# Side-chain substitutions in a nanobody against a DUF4160 protein

The target was a DUF4160 domain-containing protein from Caulobacteraceae, possibly one domain of a longer chain. The binder was a 121-residue nanobody (VHH).

Target sequence: MPTIAFFYGIAIRMYFNDHAPAHVHAYHGGLEARFDIATGKMIDGRLGRKQRKIVENWILMYGRELNAAWTAVRNDETPERIPGPDTDHDI

Starting binder sequence: QLQLVESGGGLVQPGGSLRLSCAASGFTFSRYPMAWVRQPHGKGLEYIATISPAADFTWYSDSVKGRFTISRDNAKNTLYLQMNSLKPEDTAMYYCARLKLTYDGFEIAYKGQGTQVTVSS

The predicted pose of the binder on its target:
Amino acid sequence: MPTIAFFYGIAIRMYFNDHAPAHVHAYHGGLEARFDIATGKMIDGRLGRKQRKIVENWILMYGRELNAAWTAVRNDETPERIPGPDTDHDI
Amino acid sequence: QLQLVESGGGLVQPGGSLRLSCAASGFTFSRYPMAWVRQPHGKGLEYIATISPAADFTWYSDSVKGRFTISRDNAKNTLYLQMNSLKPEDTAMYYCARLKLTYDGFEIAYKGQGTQVTVSS
Repeated sequence: MPTIAFFYGIAIRMYFNDHAPAHVHAYHGGLEARFDIATGKMIDGRLGRKQRKIVENWILMYGRELNAAWTAVRNDETPERIPGPDTDHDI
Repeated sequence: QLQLVESGGGLVQPGGSLRLSCAASGFTFSRYPMAWVRQPHGKGLEYIATISPAADFTWYSDSVKGRFTISRDNAKNTLYLQMNSLKPEDTAMYYCARLKLTYDGFEIAYKGQGTQVTVSS
């Protein structure tokens, strides 16, 4: 399960060969939620209100990169890491 | 060293057009969201347009929507603003900005020195 981004203590992960629609899993503080890449909206699960909002906005910003990562994991390939929203501390 | 250098401002008549450019250096331009912001003399900053790193998402303020077009050329590290149907109220200093996303939304991380646009008959 590759971690494709990490920011504000939130891990963004994709699973190899996961089912459509294209989505990510966000993990923070023992909570997990799935987000639709196309809409940026939370599909199910739970996150804190602040964490959900920043994940939704981050997905809108990096939609093309996220779709490329989804295609890679569907083909059992390693996806590219995507920058977090904090430009001075992105790893 | 991070730099954002705006150009293309000037004096134009109402109804006219201008194209602003912003040359970016000192960072990987294609990885960051960018914006144009403006400041009329003696007034606060106004966000007028934003663009995602891949240019697949844009936003415009209601004051410029339909008249201005933000774009970027990631191969040339350049941000653009096409301004059409210019009005006297568009008179301002225009700044290129690199954005960051925070819990409070999109905020300016870095801003250039600006280029003046003056719309007057």

The site combined a helical stretch of the target, from Lys50 to Glu65, with Tyr8 and an acidic loop from Pro83 to Asp88. It offered nonpolar surface at Ile54, Trp58, Met61 and Pro85, with charged residues around it. Numbering is sequential along each chain and follows no antibody scheme.

All structures and binding outcomes described here were computed, and none was measured. Each mutant was built from and compared with the reference, meaning the best design up to that point.

## L101Y

Binder Leu101 lay against target Ile54, Asn57, Trp58 and Pro85, and shared a backbone hydrogen bond with Pro85. Predicted affinity for the L101Y mutant fell sharply, and the starting design remained the reference.

The mutant could not be placed reliably on the target, so its contacts were unknown. Tyrosine is longer and more polar than leucine, and may not have fitted this largely nonpolar space.

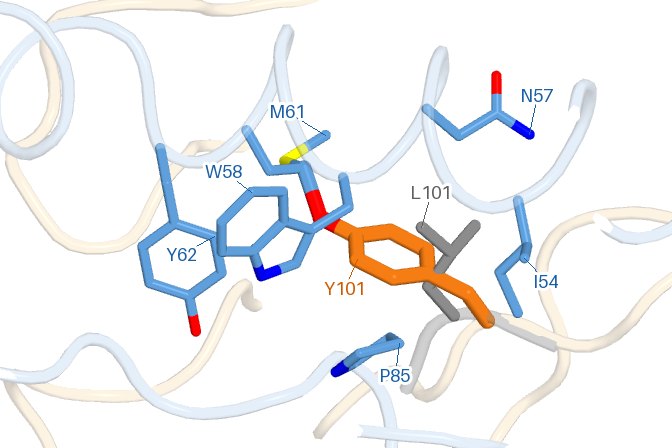
L101Y among target Ile54, Asn57, Trp58 and Pro85, with the old side chain in gray, the new one in orange and target residues in blue. The close-ups each come from a single predicted structure, whose polar contacts are dashed; the text goes by what most predictions agree on, which may be fewer bonds.

## R31H

Binder Arg31 touched target Pro83 and made a backbone hydrogen bond to target Tyr62. The R31H mutant gained predicted affinity and became the reference.

Histidine kept both interactions, while binder Leu101 lost contact with target Asn57. The contacts did not explain the gain, although a compact ring may cost less to immobilize than a flexible arginine.

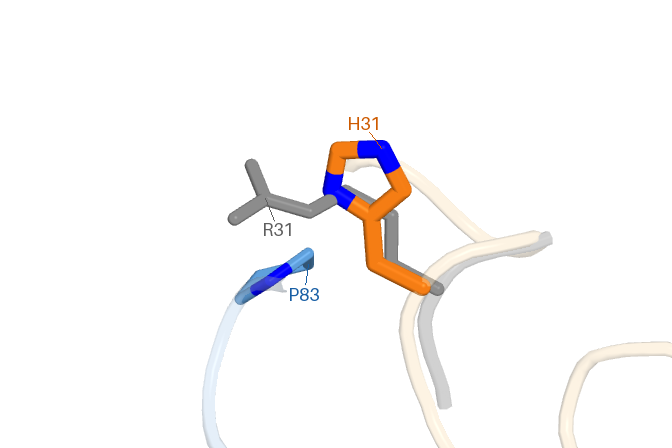
R31H beside target Pro83.

## S52Y and Y103Q

Binder Ser52 rested on target Met61. Binder Tyr103 lay against target Tyr8, Lys50 and Ile54 and hydrogen-bonded to Gln51. Together, S52Y and Y103Q were expected to lower affinity greatly, and neither was kept.

Tyr52 touched target Leu60 and Met61 and hydrogen-bonded to Asn57, while Gln103 retained only target Tyr8 and Ile54. The binder shifted, gaining hydrogen bonds to target His89 and Asp90, but its His31 left target Tyr62 and Pro83, and its Pro53 also left Tyr62. The new bonds apparently did not repay that displacement, which could not be assigned to either substitution.

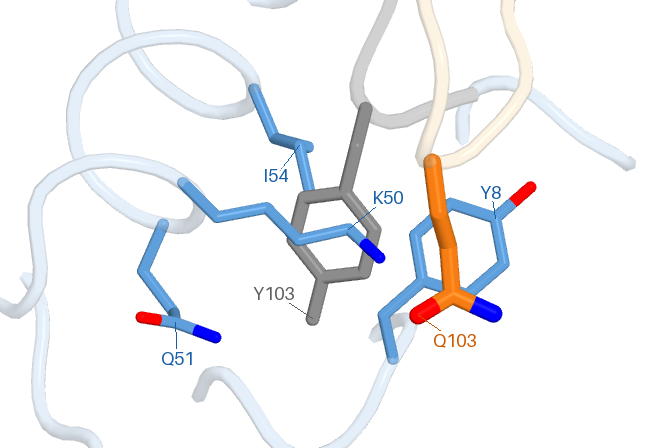
Y103Q with target Tyr8, Lys50, Gln51 and Ile54.

## P53N and L101F

Binder Pro53 sat against target Met61 and Tyr62. In this reference, binder Leu101 touched target Ile54, Trp58 and Pro85 and made a backbone hydrogen bond to Tyr8. Combining P53N with L101F probably impaired binding severely, according to the prediction, and the pair was dropped.

No trustworthy bound arrangement emerged. A poorly fitting ring at position 101 would agree with L101Y, but losing the proline could also have contributed.

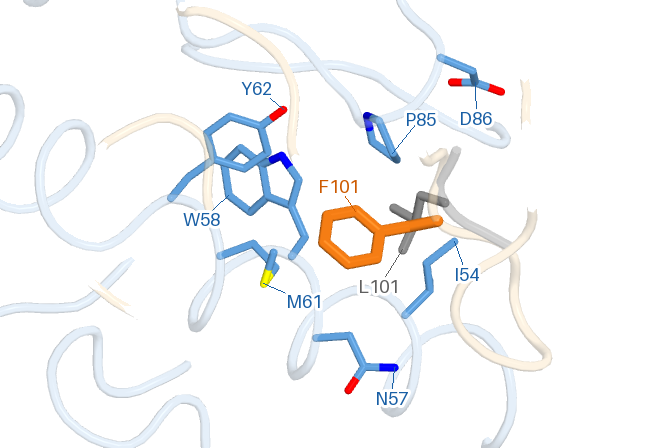
L101F among target Ile54, Asn57, Trp58, Met61 and Pro85.

## A54D and Y103Q

Binder Ala54 touched target Arg64 and bonded to it through the backbone, while binder Tyr103 contacted target Tyr8, Lys50, Gln51 and Ile54. With A54D and Y103Q in place, the modelled binder appeared to fall far short of the reference, which was retained.

Its placement was too uncertain for contacts to be read. An aspartate beside an arginine looks attractive, but any such benefit did not rescue this pair.

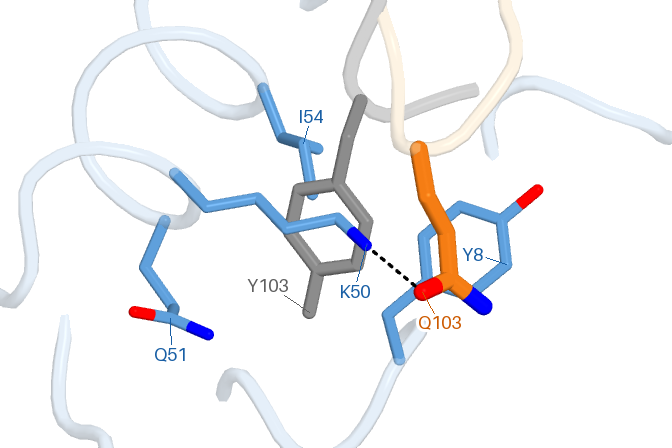
Y103Q near target Tyr8, Lys50, Gln51 and Ile54.

## K100R

Binder Lys100 leaned on target Asp86. Predicted affinity for the K100R mutant went down, so lysine stayed.

Arg100 only grazed target Pro85, although binder Leu101 regained target Asn57. The positive charge was conserved, which suggested that the broader tip of arginine sat less well against the acidic loop.

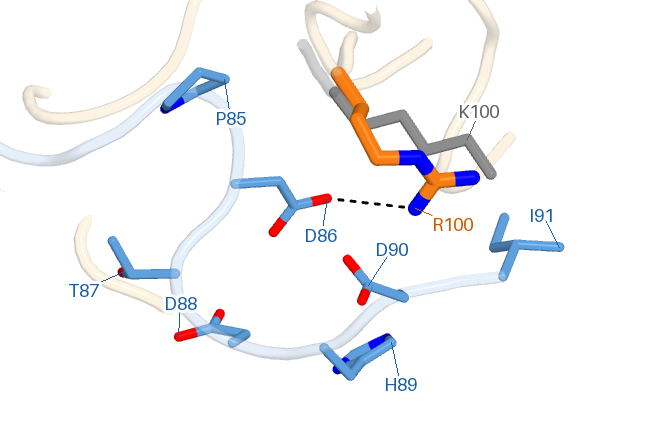
K100R alongside the target segment from Pro85 to Ile91.

## K100R and Y103F

This mutant changed both binder Lys100, next to target Asp86, and binder Tyr103, the hydrogen-bond partner of target Gln51. The K100R and Y103F mutant lost predicted affinity and was set aside.

Arg100 again only brushed target Pro85. Phe103 touched target Tyr8, Lys50, Gln51 and Ile54 but, lacking a hydroxyl, made no hydrogen bond. Because K100R was unfavorable alone, the effect of Y103F remained unclear.

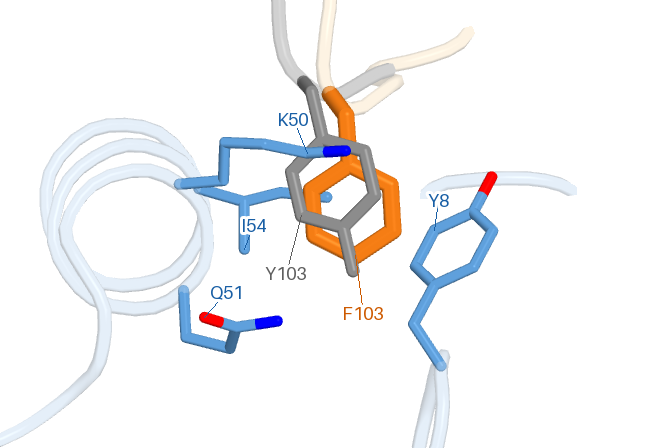
Y103F with target Tyr8, Lys50, Gln51 and Ile54.

## G105A

Binder Gly105 made only glancing contact with target Asn57. G105A was expected to lower affinity for the target and was not carried forward.

Ala105 had no persistent contact with the target, so the interface offered little explanation. Glycine allows backbone angles that alanine disfavors, and the binder loop may have needed that freedom.

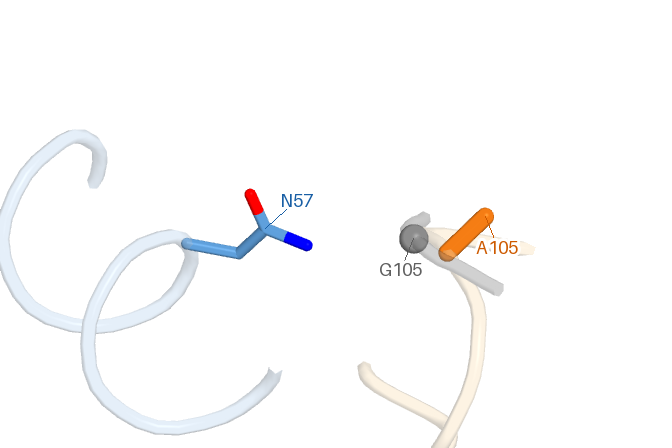
G105A beside target Asn57.

## Y110N

In the reference, binder Tyr110 just reached target Asp86. Y110N probably impaired binding, as modelled, and the reference stood.

Asn110 made an equally faint contact with target Ile91. Such marginal contacts did not account for the loss, though a ring here may have helped support the binder's own loop.

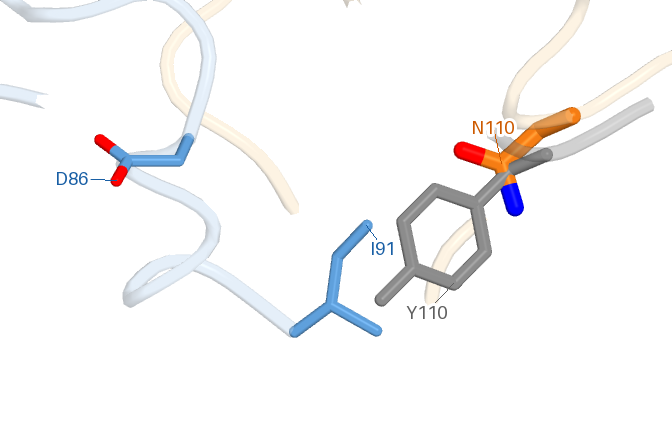
Y110N with target Asp86 and Ile91.

## F106P

Binder Phe106 pressed against target Asn57 and Met61. With F106P in place, the binder was predicted to underperform the reference by a wide margin, so phenylalanine was kept.

Pro106 held no lasting contact, and binder Leu101 exchanged target Ile54 for Met61. Proline removed a large nonpolar surface and restricted the backbone, which probably disturbed the rest of the loop as well.

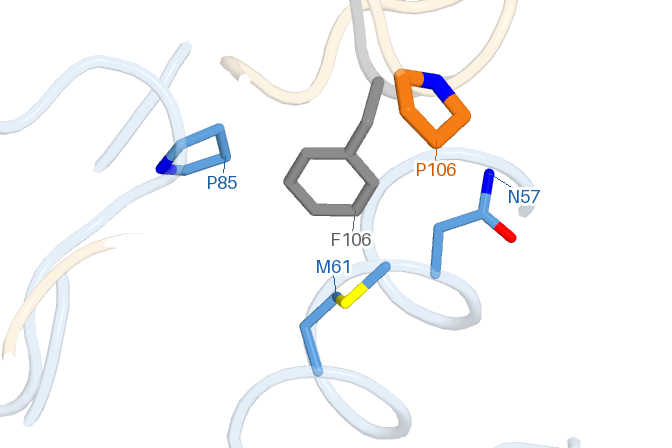
F106P near target Asn57, Met61 and Pro85.

## P53S

Binder Pro53, whose ring met target Met61 and Tyr62, was now changed alone. The P53S mutant suffered a large loss of predicted affinity and was discarded.

Ser53 still touched target Tyr62, and it formed hydrogen bonds to target Glu65 and the Met61 backbone. Polar groups must give up water to make such bonds, so the net reward can be small. The rigidity of proline and its nonpolar fit against Met61 were probably worth more.

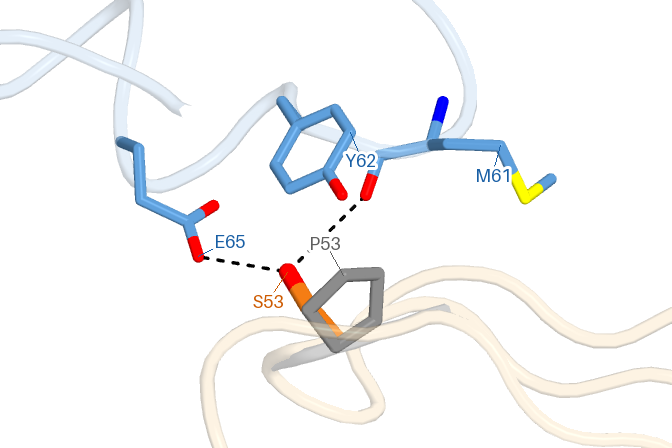
P53S with target Met61, Tyr62 and Glu65.

## L99N and Y103W

Binder Leu99 skimmed target Pro85 and Asp86, and binder Tyr103 occupied the patch around target Lys50 and Ile54. L99N with Y103W was expected to reduce affinity greatly, leaving the reference unchanged.

Asn99 found no stable partner. Trp103 covered target Tyr8, Lys50, Gln51 and Ile54 without the hydrogen bond to Gln51. Elsewhere, binder Tyr32 reached target Asp90, and target Asn57 met binder Leu101 in place of Phe106. Either added bulk at 103 or lost nonpolar support at 99 could have been responsible.

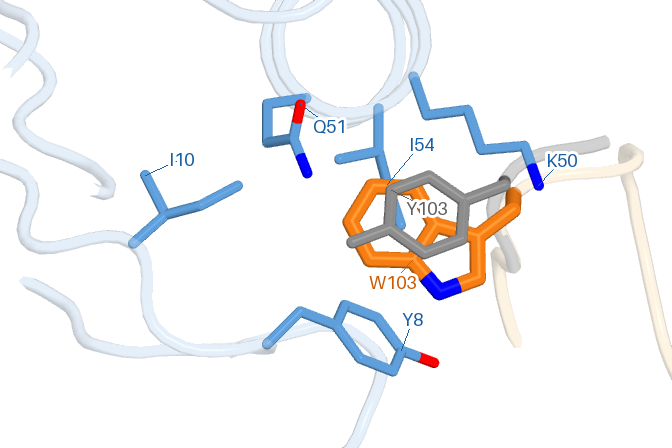
Y103W among target Tyr8, Ile10, Lys50, Gln51 and Ile54.

## Y103D

Binder Tyr103 lay on target Tyr8, Lys50 and Ile54 and hydrogen-bonded to Gln51. By the prediction, Y103D probably improved binding, and it joined R31H in the reference.

Asp103 touched only target Lys50 and Ile54, but its neighbors engaged more closely. Binder Leu101 settled against target Tyr8 and Asn57, and binder Thr102 gained a backbone hydrogen bond to Asn57. The smaller side chain may have let the loop seat better. Its negative charge may also have suited target Lys50 and Lys53, although no salt bridge was modelled.

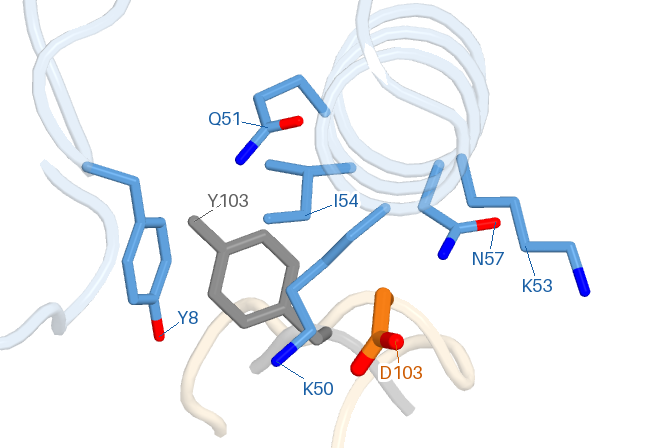
Y103D with target Tyr8, Lys50, Lys53, Ile54 and Asn57.

## F57K and Y110H

Binder Phe57 rested on target Met61, while binder Tyr110 lightly touched target Asp86. With F57K and Y110H in place, the modelled binder appeared to outbind the reference, and both substitutions were carried forward.

Binder Lys57 hydrogen-bonded to the backbone of target Leu60, and His110 kept the faint contact with target Asp86. A lysine amine is a good partner for an exposed backbone carbonyl, making that bond a plausible contributor. Neither substitution was tested alone, however, so the gain belonged to the pair.

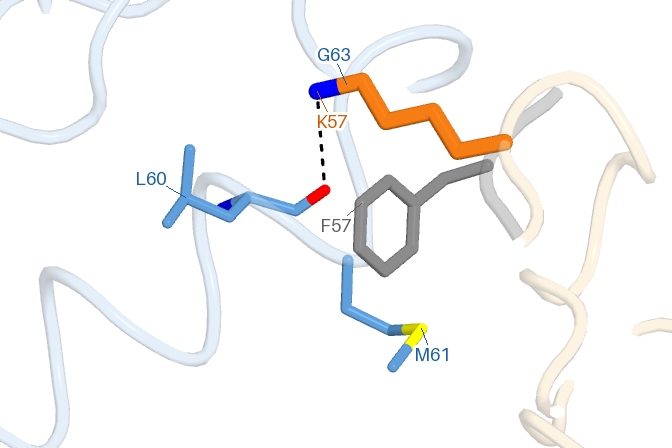
F57K beside target Leu60, Met61 and Gly63.

## T102I and D103F

Binder Thr102 and Asp103 each made a backbone hydrogen bond to target Asn57 in this reference, and Asp103 also touched target Lys50 and Ile54. Predicted affinity for the T102I and D103F mutant dropped steeply, and the reference was retained.

Ile102 scarcely reached target Tyr8 and Ile54, while Phe103 lay against both and against Lys50. The bonds to Asn57 disappeared and the binder shifted. Its Tyr32 and Pro33 lost target Pro85, and its Arg98 lost a salt bridge to target Asp86. The two larger, nonpolar side chains may together have levered the binder off the acidic loop.

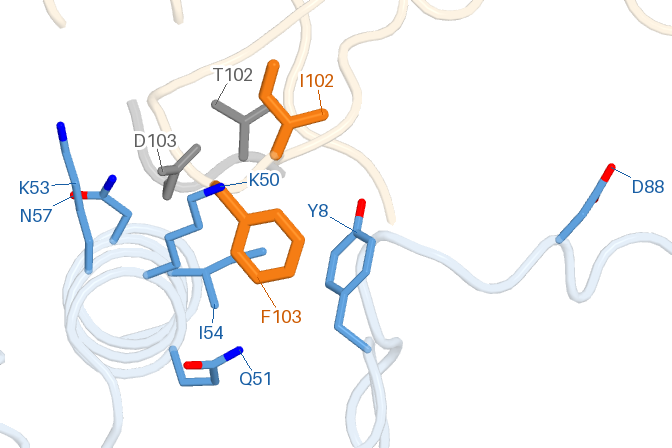
T102I and D103F with target Tyr8, Lys50, Ile54, Asn57 and Asp88.

## D103Y

Binder Asp103, which touched target Lys50 and Ile54 and bonded through its backbone to Asn57, was returned to tyrosine. The D103Y mutant lost a great deal of predicted affinity, so aspartate stayed.

Tyr103 regained target Tyr8 but lacked the bond to Asn57. Binder Tyr32 and Pro33 again parted from target Pro85, and binder Lys100 lost a salt bridge to target Asp88. This single substitution suggested that a large ring at 103 was enough to unsettle distant parts of the interface.

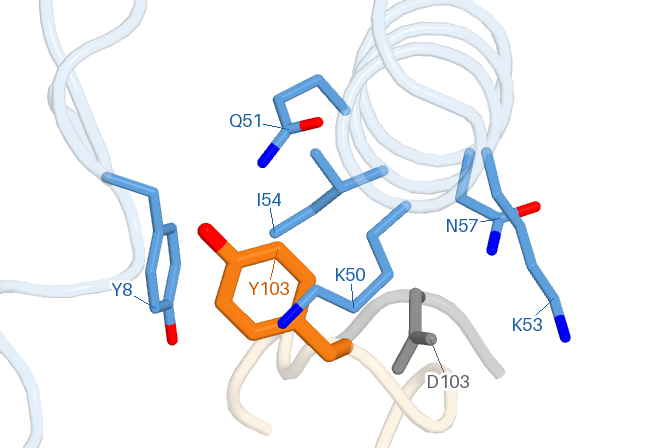
D103Y among target Tyr8, Lys50, Lys53, Ile54 and Asn57.

## The design with R31H, F57K, Y103D and Y110H

The best design of the series carried these four substitutions. It ranked far above the starting binder in predicted binding, and its interface was modelled with confidence.

Final binder sequence: QLQLVESGGGLVQPGGSLRLSCAASGFTFSHYPMAWVRQPHGKGLEYIATISPAADKTWYSDSVKGRFTISRDNAKNTLYLQMNSLKPEDTAMYYCARLKLTDDGFEIAHKGQGTQVTVSS

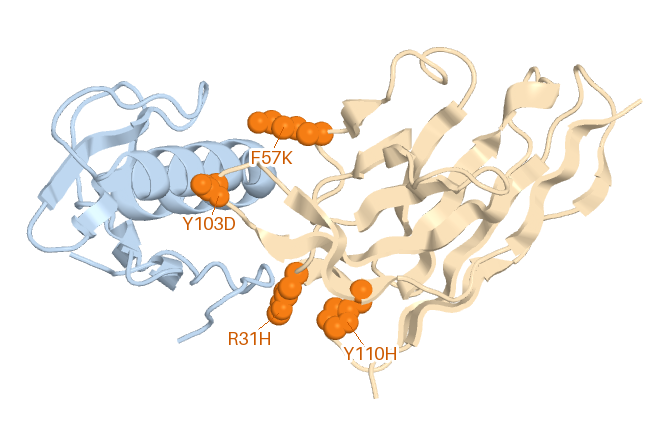
The whole final complex, with the target in pale blue, the binder in pale orange and the R31H, F57K, Y103D and Y110H side chains as orange spheres.

## What the predictions favored against this target

At the center, the predictions favored closely fitting nonpolar side chains. Binder Leu101 sat among target Phe7, Tyr8, Ile54, Asn57, Trp58 and Pro85. Binder Phe106 covered target Asn57, Trp58, Met61 and Pro85, and the rigid binder Pro53 met target Met61 and Tyr62.

Around that center, they favored polar residues matched to their surroundings. A small, acidic side chain suited binder position 103 near target Lys50, and histidine suited position 31 beside target Pro83. Binder Arg98 and Lys100 formed salt bridges with target Asp86 and Asp88, respectively, while binder Lys57 and His110 were favored as a pair.

The predictions argued against aromatic rings at binder positions 101 and 103, and against arginine at 100, alanine at 105, proline at 106 and asparagine at 110. They also disfavored trading Pro53 for a polar residue, even one that added hydrogen bonds. Overall, they favored side chains that kept the binder seated on both the target's helical stretch and its acidic loop.